Biochemist: The target is phosphoglycolate phosphatase from Bacillota, and the binder is a 65-residue minibinder.

Target sequence: MKRRISHIFWDWNGTLLDDVGAALASVNDMLAARGLSPITLEVYRRCVDTPIIRFYEQLFDLEKEDYNDLLAGYNDGYEKHLAECGLSPGALHTLQAIRETGARQIVVSSCEQTQLDKYVSLFGAAPYFDAVLGAANFYAENKTGRALSYMQTHAIDGAAVLVIGDLTGDFEMARRLGASCILISTGHHPSEVLSRCRVPLAGCFDDIERLLKENYRIAAP

Starting design: RKRKIAAMIAFFDEMAAEKKKHREERKKLAKKWSEEELKKFDEDFDQWYRDALTKFFEELAKIPD

Folding the sequences together gives this model.
């Protein structure tokens, strides 16, 4: 008895967009500028599991650093390194496979709408999505509210929605939507943290496709 | 592809400089301006930045892959 899914709500950063390398490179640029040794991806993911200030406390001397300058420096480096990023391996194949079922696909992201639209187009993913839901401004906004509003406007039942993302926050969003969730461990949160959500966990996009077939009936609305 | 990457790096370096100028000016204005005045200052910069992004990506699309 497989649950019917008619809508896939995709996270962008760390899920469809393979941006973890840009995040790591930005942090390592900041460390190098201070004469400090680079960190590995494994260390990065372990640090991201903490509140954001604790991330910086682990890597920088906050008695010597202006915290807001650290945040700005990270963001600037991240944006520059993003130029070298692309879609996650297998992402286009998975998007095409889901489109062939007739199921609808939506991006829901904390990224500002203008920037999100440009990157989605740049990487050739735009044709796969009914909607691309970014933030109205460059400040943190609750993407769950935007997803709920979209669902209400289009009469989408949460029971027919599957959220796919790389953060525990994506699981929390799925719960508030009444939706199912798959998490992927190739993004920003480490698999140990994601496993606590007790939802299917993918190690790559091939795993996502397998989990979709095993757990759900993916079909048109 | 390499030309698009180089153009993106240069653009975001320029934007980082503009964002730094905005933050520095904001610190000066915060000593005298109300929260509402500062909000408008931030919103005007955000709109400028969105326009810059739009123009840049339109030009980027003209570069061969």
């Amino acid at each position: 008895m497989k649950r019917r899914i008619s809508h896939i709500f995709w996270d962008w950063n760390g899920t469809l967009l393979d941006d973890v390398g840009a995040a790591l490179a930005s942090v390592n640029d900041m460390l190098a500028a201070r004469g400090l040794s680079p960190i590995t991806l494994e260390v990065y993911r372990r640090c991201v599991d903490t509140p954001i200030i604790r991330f910086y406390e682990q890597l920088f001397d906050l008695e010597k650093e202006d915290y807001n300058d650290l945040l700005a420096g990270y963001n600037d480096g991240y944006e520059k390194h993003l130029a070298e990023c692309g879609l996650s391996p297998g992402a286009l194949h998975t998007l095409q496979a889901i489109r062939e079922t007739g199921a609808r696909q939506i991006v829901v992201s904390s990224c500002e709408q203008t920037q999100l639209d440009k990157y989605v187009s740049l990487f050739g993913a735009a044709p796969y999505f009914d909607a691309v839901l970014g933030a109205a401004n460059f400040y943190a906004e609750n993407k769950t509210g935007r997803a709920l509003s979209y669902m209400q406007t289009h009469a989408i039942d949460g029971a027919a929605v599957l959220v796919i993302g790389d953060l525990t926050g994506d699981f929390e969003m799925a719960r508030r939507l009444g939706a199912s969730c798959i998490l992927i461990s190739t993004g920003h949160h480490p698999s140990e943290v994601l496993s606590r959500c007790r939802v299917p966990l993918a190690g790559c996009f091939d795993d996502i496709e397998r989990l979709l077939k095993e757990n759900y009936r993916i079909a048109a609305p | 592809r390499k030309r698009k990457i180089a153009a993106m790096i240069a653009f975001f370096d320029e934007m980082a400089a503009e964002k730094k100028k905005h933050r520095e000016e904001r610190k000066k204005l915060a000593k005298k301006w109300s929260e509402e005045e500062l909000k408008k200052f931030d919103e005007d910069f955000d709109q400028w930045y969105r326009d810059a992004l739009t123009k840049f990506f339109e030009e980027l699309a003209k570069i061969p892959d």

How does the binder sit?

Structural biologist: All structures and outcomes here are computed, not measured. Two binder helices meet the target. On the first, Ile5 touches target Ala83, Met8 rests against Ala83, Tyr119 and Leu122, and Ile9, Phe12, Ala16 and Arg23 meet Lys80, Glu79, Asp76 and Ala72, respectively. Binder Asp13 forms a salt bridge with Lys80, as Lys19 does with Asp76 and Glu79.

On the second helix, Asp46, Tyr49 and Arg50 gather around the target's loop residue Phe138. Binder Leu53, Thr54 and Phe57 continue along target Thr114, Gln115, Lys118 and Tyr119. This design is the baseline until a variant outperforms it.

Biochemist: What does the swap I5Y do?

Structural biologist: It underperforms in silico by a wide margin. Binder Ile5 touches target Ala83, whereas the tyrosine variant has no reliable placement on the target. A long aromatic side chain may be too bulky here. Ile5 stays.

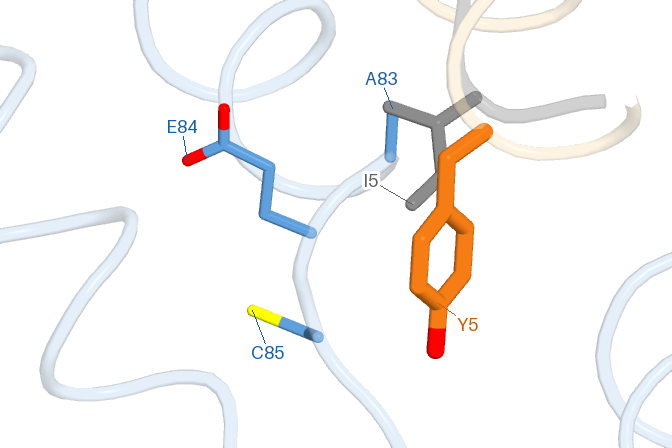
I5Y near target Ala83, Glu84 and Cys85, with the old side chain gray, the new one orange and target residues blue. Dashes in these pictures mark polar contacts in a single prediction; a bond that most other predictions lack is treated as absent in the text.

Biochemist: And Y49R, on the second helix?

Structural biologist: The predicted effect is positive. Binder Tyr49 lies against target Phe138; arginine keeps that contact and adds a salt bridge to target Glu79. Its long side chain can lean on a ring while offering a positive charge, which plausibly suits this spot. Binder Leu53 also picks up Phe138. This becomes the baseline.

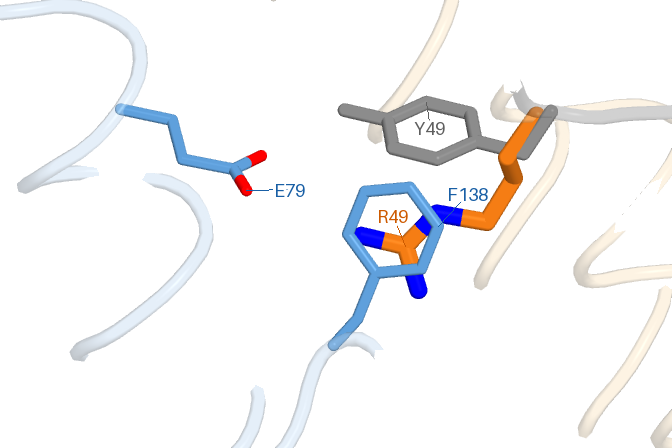
Y49R with target Glu79 and Phe138.

Biochemist: How does I9M fare?

Structural biologist: It brings a large predicted loss. Binder Ile9 rests against target Lys80, but with methionine the complex is too uncertain to assign contacts. Both side chains are hydrophobic, and the contacts don't explain the loss in this background. The baseline stands.

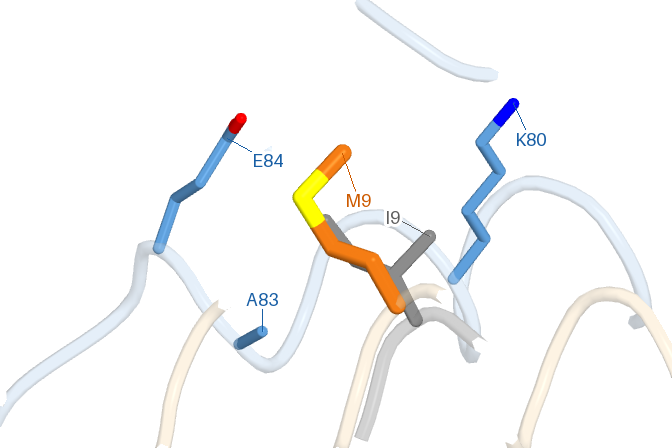
I9M beside target Lys80, Ala83 and Glu84.

Biochemist: What about F12L together with R49L?

Structural biologist: The pair underperforms badly in silico. In the baseline, binder Phe12 lies against target Glu79 and Lys80, while Arg49 reaches Glu79 and Phe138. The variant finds no dependable position. Losing the ring, the charge or both could be responsible, and neither swap is kept.

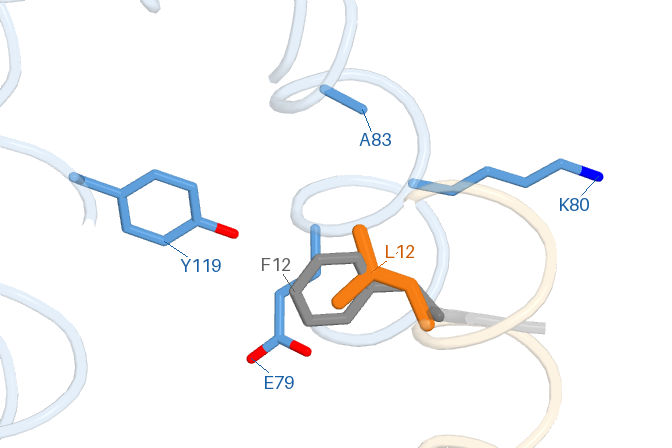
F12L among target Glu79, Lys80, Ala83 and Tyr119.

Biochemist: Suppose D46E is combined with F57L.

Structural biologist: The predicted effect is strongly negative. Binder Asp46 touches target Phe138, and Phe57 covers Lys118 and Tyr119; after the swaps, the docking is uncertain. Glutamate keeps the charge but extends it, while leucine offers less flat surface than phenylalanine. Their effects can't be separated, and both are dropped.

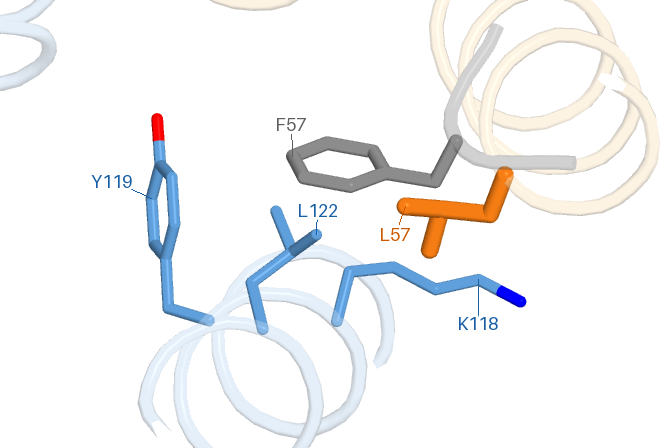
F57L near target Lys118, Tyr119 and Leu122.

Biochemist: And F12N with D46T?

Structural biologist: That is a large predicted loss. The baseline contacts of binder Phe12 with target Glu79 and Lys80, and of Asp46 with Phe138, give way to an unresolved placement. A small amide replaces a hydrophobic ring, and a neutral, branched residue replaces an acid. Either might hurt, so the baseline is unchanged.

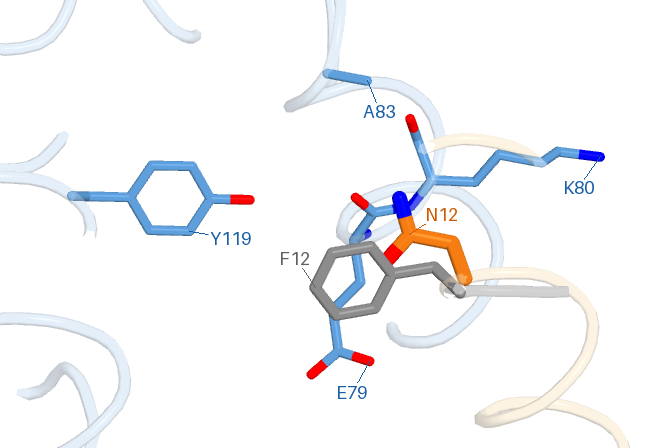
F12N laid onto the earlier design's pose, with target Glu79, Lys80, Ala83 and Tyr119.

Biochemist: What happens with F12W?

Structural biologist: It outperforms the baseline in silico. Like phenylalanine, binder Trp12 touches target Glu79 and Lys80, but it also reaches Gln115 and Tyr119 and hydrogen-bonds to Tyr119. The broader indole, with its NH donor, seems well suited to spanning these two target helices. Elsewhere, binder Leu53 gains contact with Thr114, while Arg49 loses its salt bridge to Glu79, so that bridge is evidently dispensable here. Trp12 joins Arg49 in the baseline.

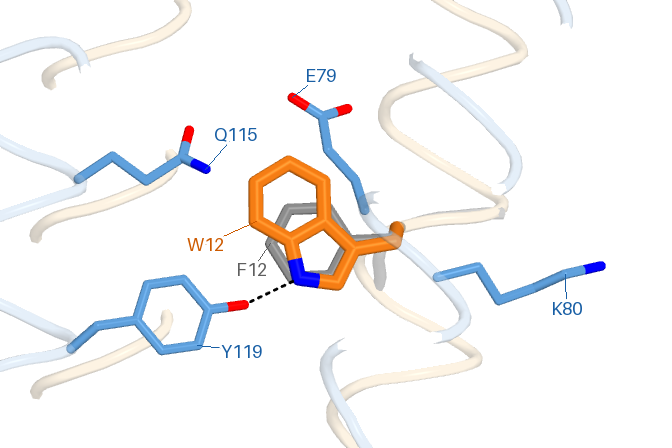
F12W with target Glu79, Lys80, Gln115 and Tyr119.

Biochemist: A turn further along that helix, what does A16N do?

Structural biologist: Its predicted effect is sharply negative. Binder Ala16 sits against target Asp76, and with asparagine no trustworthy arrangement emerges. If a methyl group already reaches the target, there may be little room for more. Alanine stays.

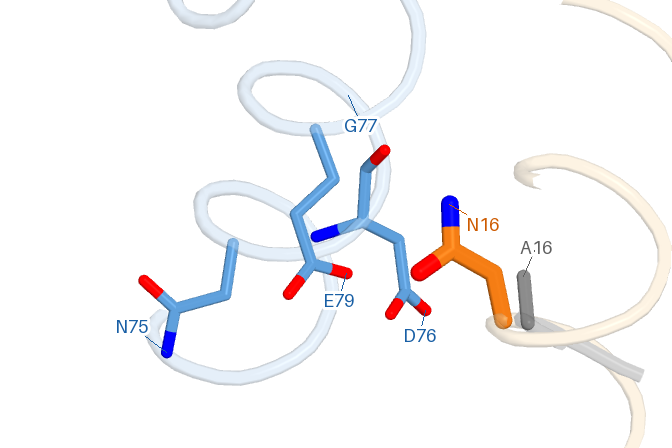
A16N overlaid on the earlier design's pose, near target Asn75, Asp76, Gly77 and Glu79.

Biochemist: How about I9R plus W12Q?

Structural biologist: Together they give a heavy predicted loss. Binder Ile9 and Trp12 both touch target Lys80 in the baseline, but the variant cannot be placed with confidence. Arginine could put a positive charge near that lysine, and glutamine gives up the indole's broad surface. Both are possible causes, and neither swap carries forward.

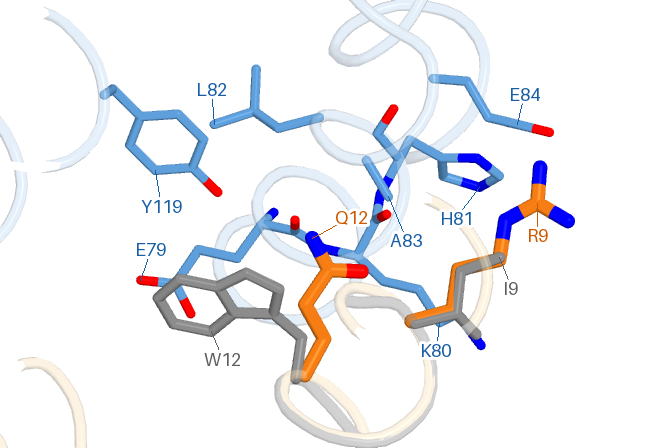
W12Q and I9R laid onto the earlier design's pose, with target Glu79 through Glu84 and Tyr119.

Biochemist: And W12Y by itself?

Structural biologist: It underperforms severely in silico. Binder Trp12 spans from target Glu79 and Lys80 to Gln115 and Tyr119, while the tyrosine variant has no credible docking. Size alone can't explain this, because the smaller phenylalanine is tolerated. Perhaps the hydroxyl at the ring's tip lands where it doesn't fit. Trp12 remains.

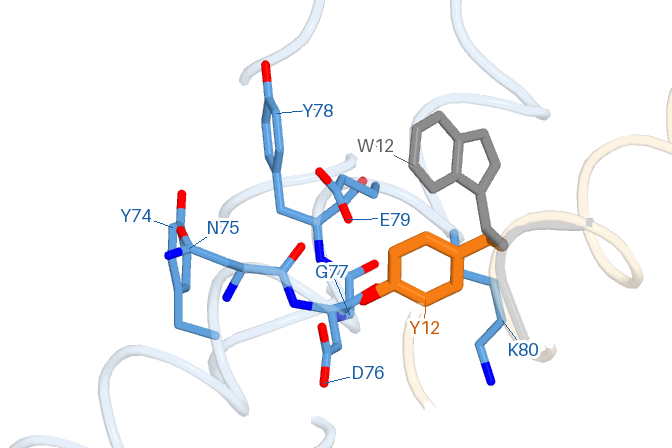
W12Y superimposed on the earlier design's pose, alongside target Tyr74 through Lys80.

Biochemist: What does A16M give?

Structural biologist: A large predicted loss. Alanine's contact with target Asp76 is replaced by another uncertain placement. Since polar asparagine and nonpolar methionine both fare poorly at binder position 16, crowding is a likelier cause than polarity. The baseline keeps Ala16.

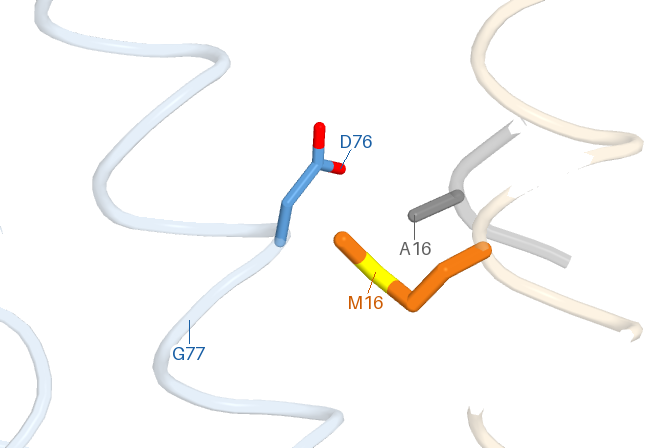
A16M next to target Asp76 and Gly77.

Biochemist: Back on the second helix, what about D46A?

Structural biologist: The predicted effect is very negative. The binder shifts on the target: where Asp46 rests against target Phe138, Ala46 only grazes Ala83. Binder Arg50 and Leu53 lose Phe138 as well. Aspartate may help hold this cluster in place, perhaps by steadying the binder's nearby arginines, though that is an inference. Asp46 is retained.

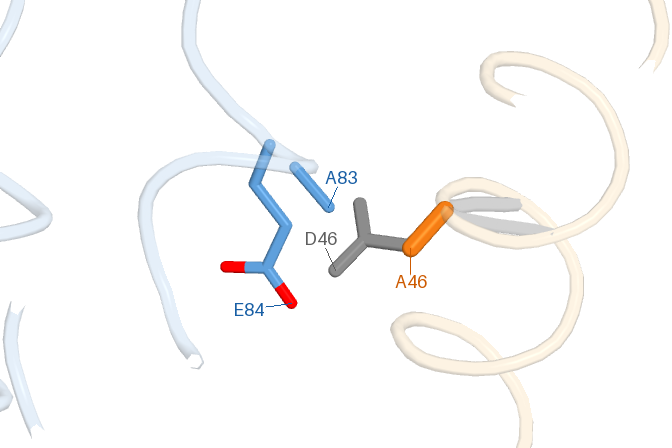
D46A with target Ala83 and Glu84, the old binder laid onto the new pose.

Biochemist: And R3A, near the binder's N-terminus?

Structural biologist: The predicted effect is essentially neutral. Neither arginine nor alanine makes lasting contact with the target at this position, which probably explains why removing the charge matters so little. The baseline keeps Arg3.

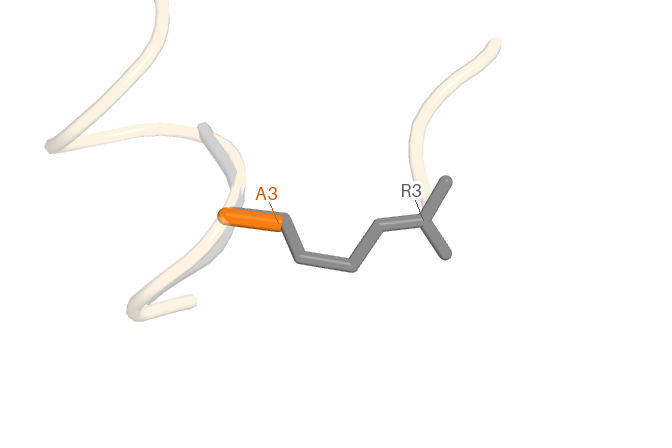
R3A, with no target residue close enough to be drawn.

Biochemist: What comes of I5V together with I9M?

Structural biologist: A predicted gain. Binder Val5 keeps isoleucine's contact with target Ala83, while Met9 keeps Lys80 and extends to Glu84. Methionine's flexible chain can lie along the carbon portions of such charged residues.

Yet I9M alone is a large predicted loss in the earlier, Phe12 background. The smaller valine may make room for methionine one turn away, or Trp12 may steady the interface enough to accept it. Neither swap is isolated on this baseline, so the credit goes to the pair, and both carry forward.

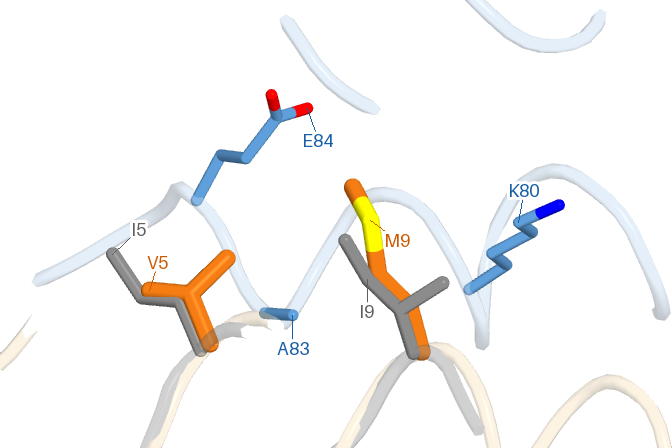
I9M and I5V with target Lys80, Ala83 and Glu84.

Biochemist: How does D13L do alongside L53M?

Structural biologist: The combination underperforms greatly in silico. In the baseline, binder Asp13 touches target Lys80 and forms a salt bridge with it, while Leu53 lies against Gln115 and Phe138. The variant has no well-defined position. Leucine cannot supply that charge pairing, and methionine reshapes the hydrophobic contact, but the blame can't be apportioned. Both swaps are discarded.

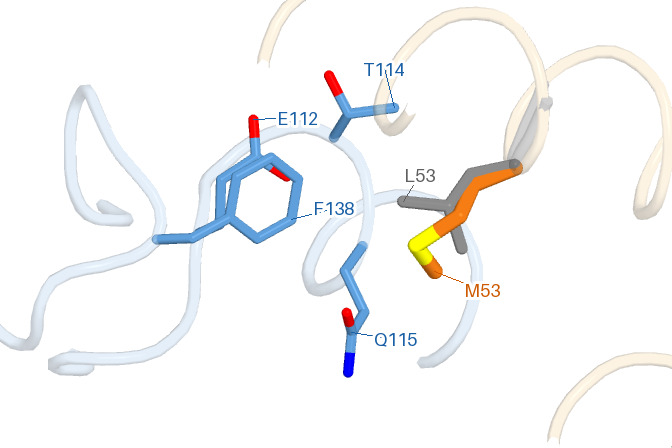
L53M laid onto the earlier design's pose, near target Glu112, Thr114, Gln115 and Phe138.

Biochemist: Which design comes out best overall?

Structural biologist: The one carrying I5V, I9M, F12W and Y49R. It far outperforms the starting design in silico, and its interface is confidently predicted.

Final design: RKRKVAAMMAFWDEMAAEKKKHREERKKLAKKWSEEELKKFDEDFDQWRRDALTKFFEELAKIPD

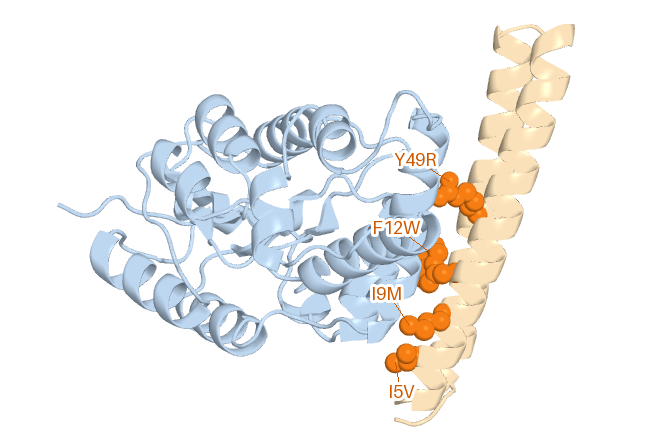
The whole final complex, with the target pale blue, the binder pale orange and side chains that differ from the start as orange spheres.

Biochemist: So what does this target want from a binder?

Structural biologist: On the binder's first helix, the predictions favor tryptophan at 12, spanning target Glu79, Lys80, Gln115 and Tyr119 and hydrogen-bonding to the tyrosine. They favor a compact hydrophobic residue at 5 against Ala83, and a tiny one at 16 against Asp76. Methionine at 9 suits Lys80 and Glu84, but is supported only in company with Val5 and Trp12. Binder Met8 supplies hydrophobic contact with Ala83, Tyr119 and Leu122, while Asp13 and Lys19 complement the charges of Lys80 and of Asp76 and Glu79. None of those three is varied alone.

On the second helix, the predictions favor keeping target Phe138 surrounded by binder Asp46, Arg49, Arg50 and Leu53. Arginine is preferred to tyrosine at 49, although its salt bridge doesn't persist. Binder Thr54 and Phe57 complete the interface at target Lys118, with the phenylalanine also covering Tyr119.

The predictions argue against tyrosine at binder positions 5 and 12, anything bulkier than alanine at 16, and trimming Asp46 to alanine. Smaller, nonaromatic residues at 12 also look risky, though they appear only in paired swaps.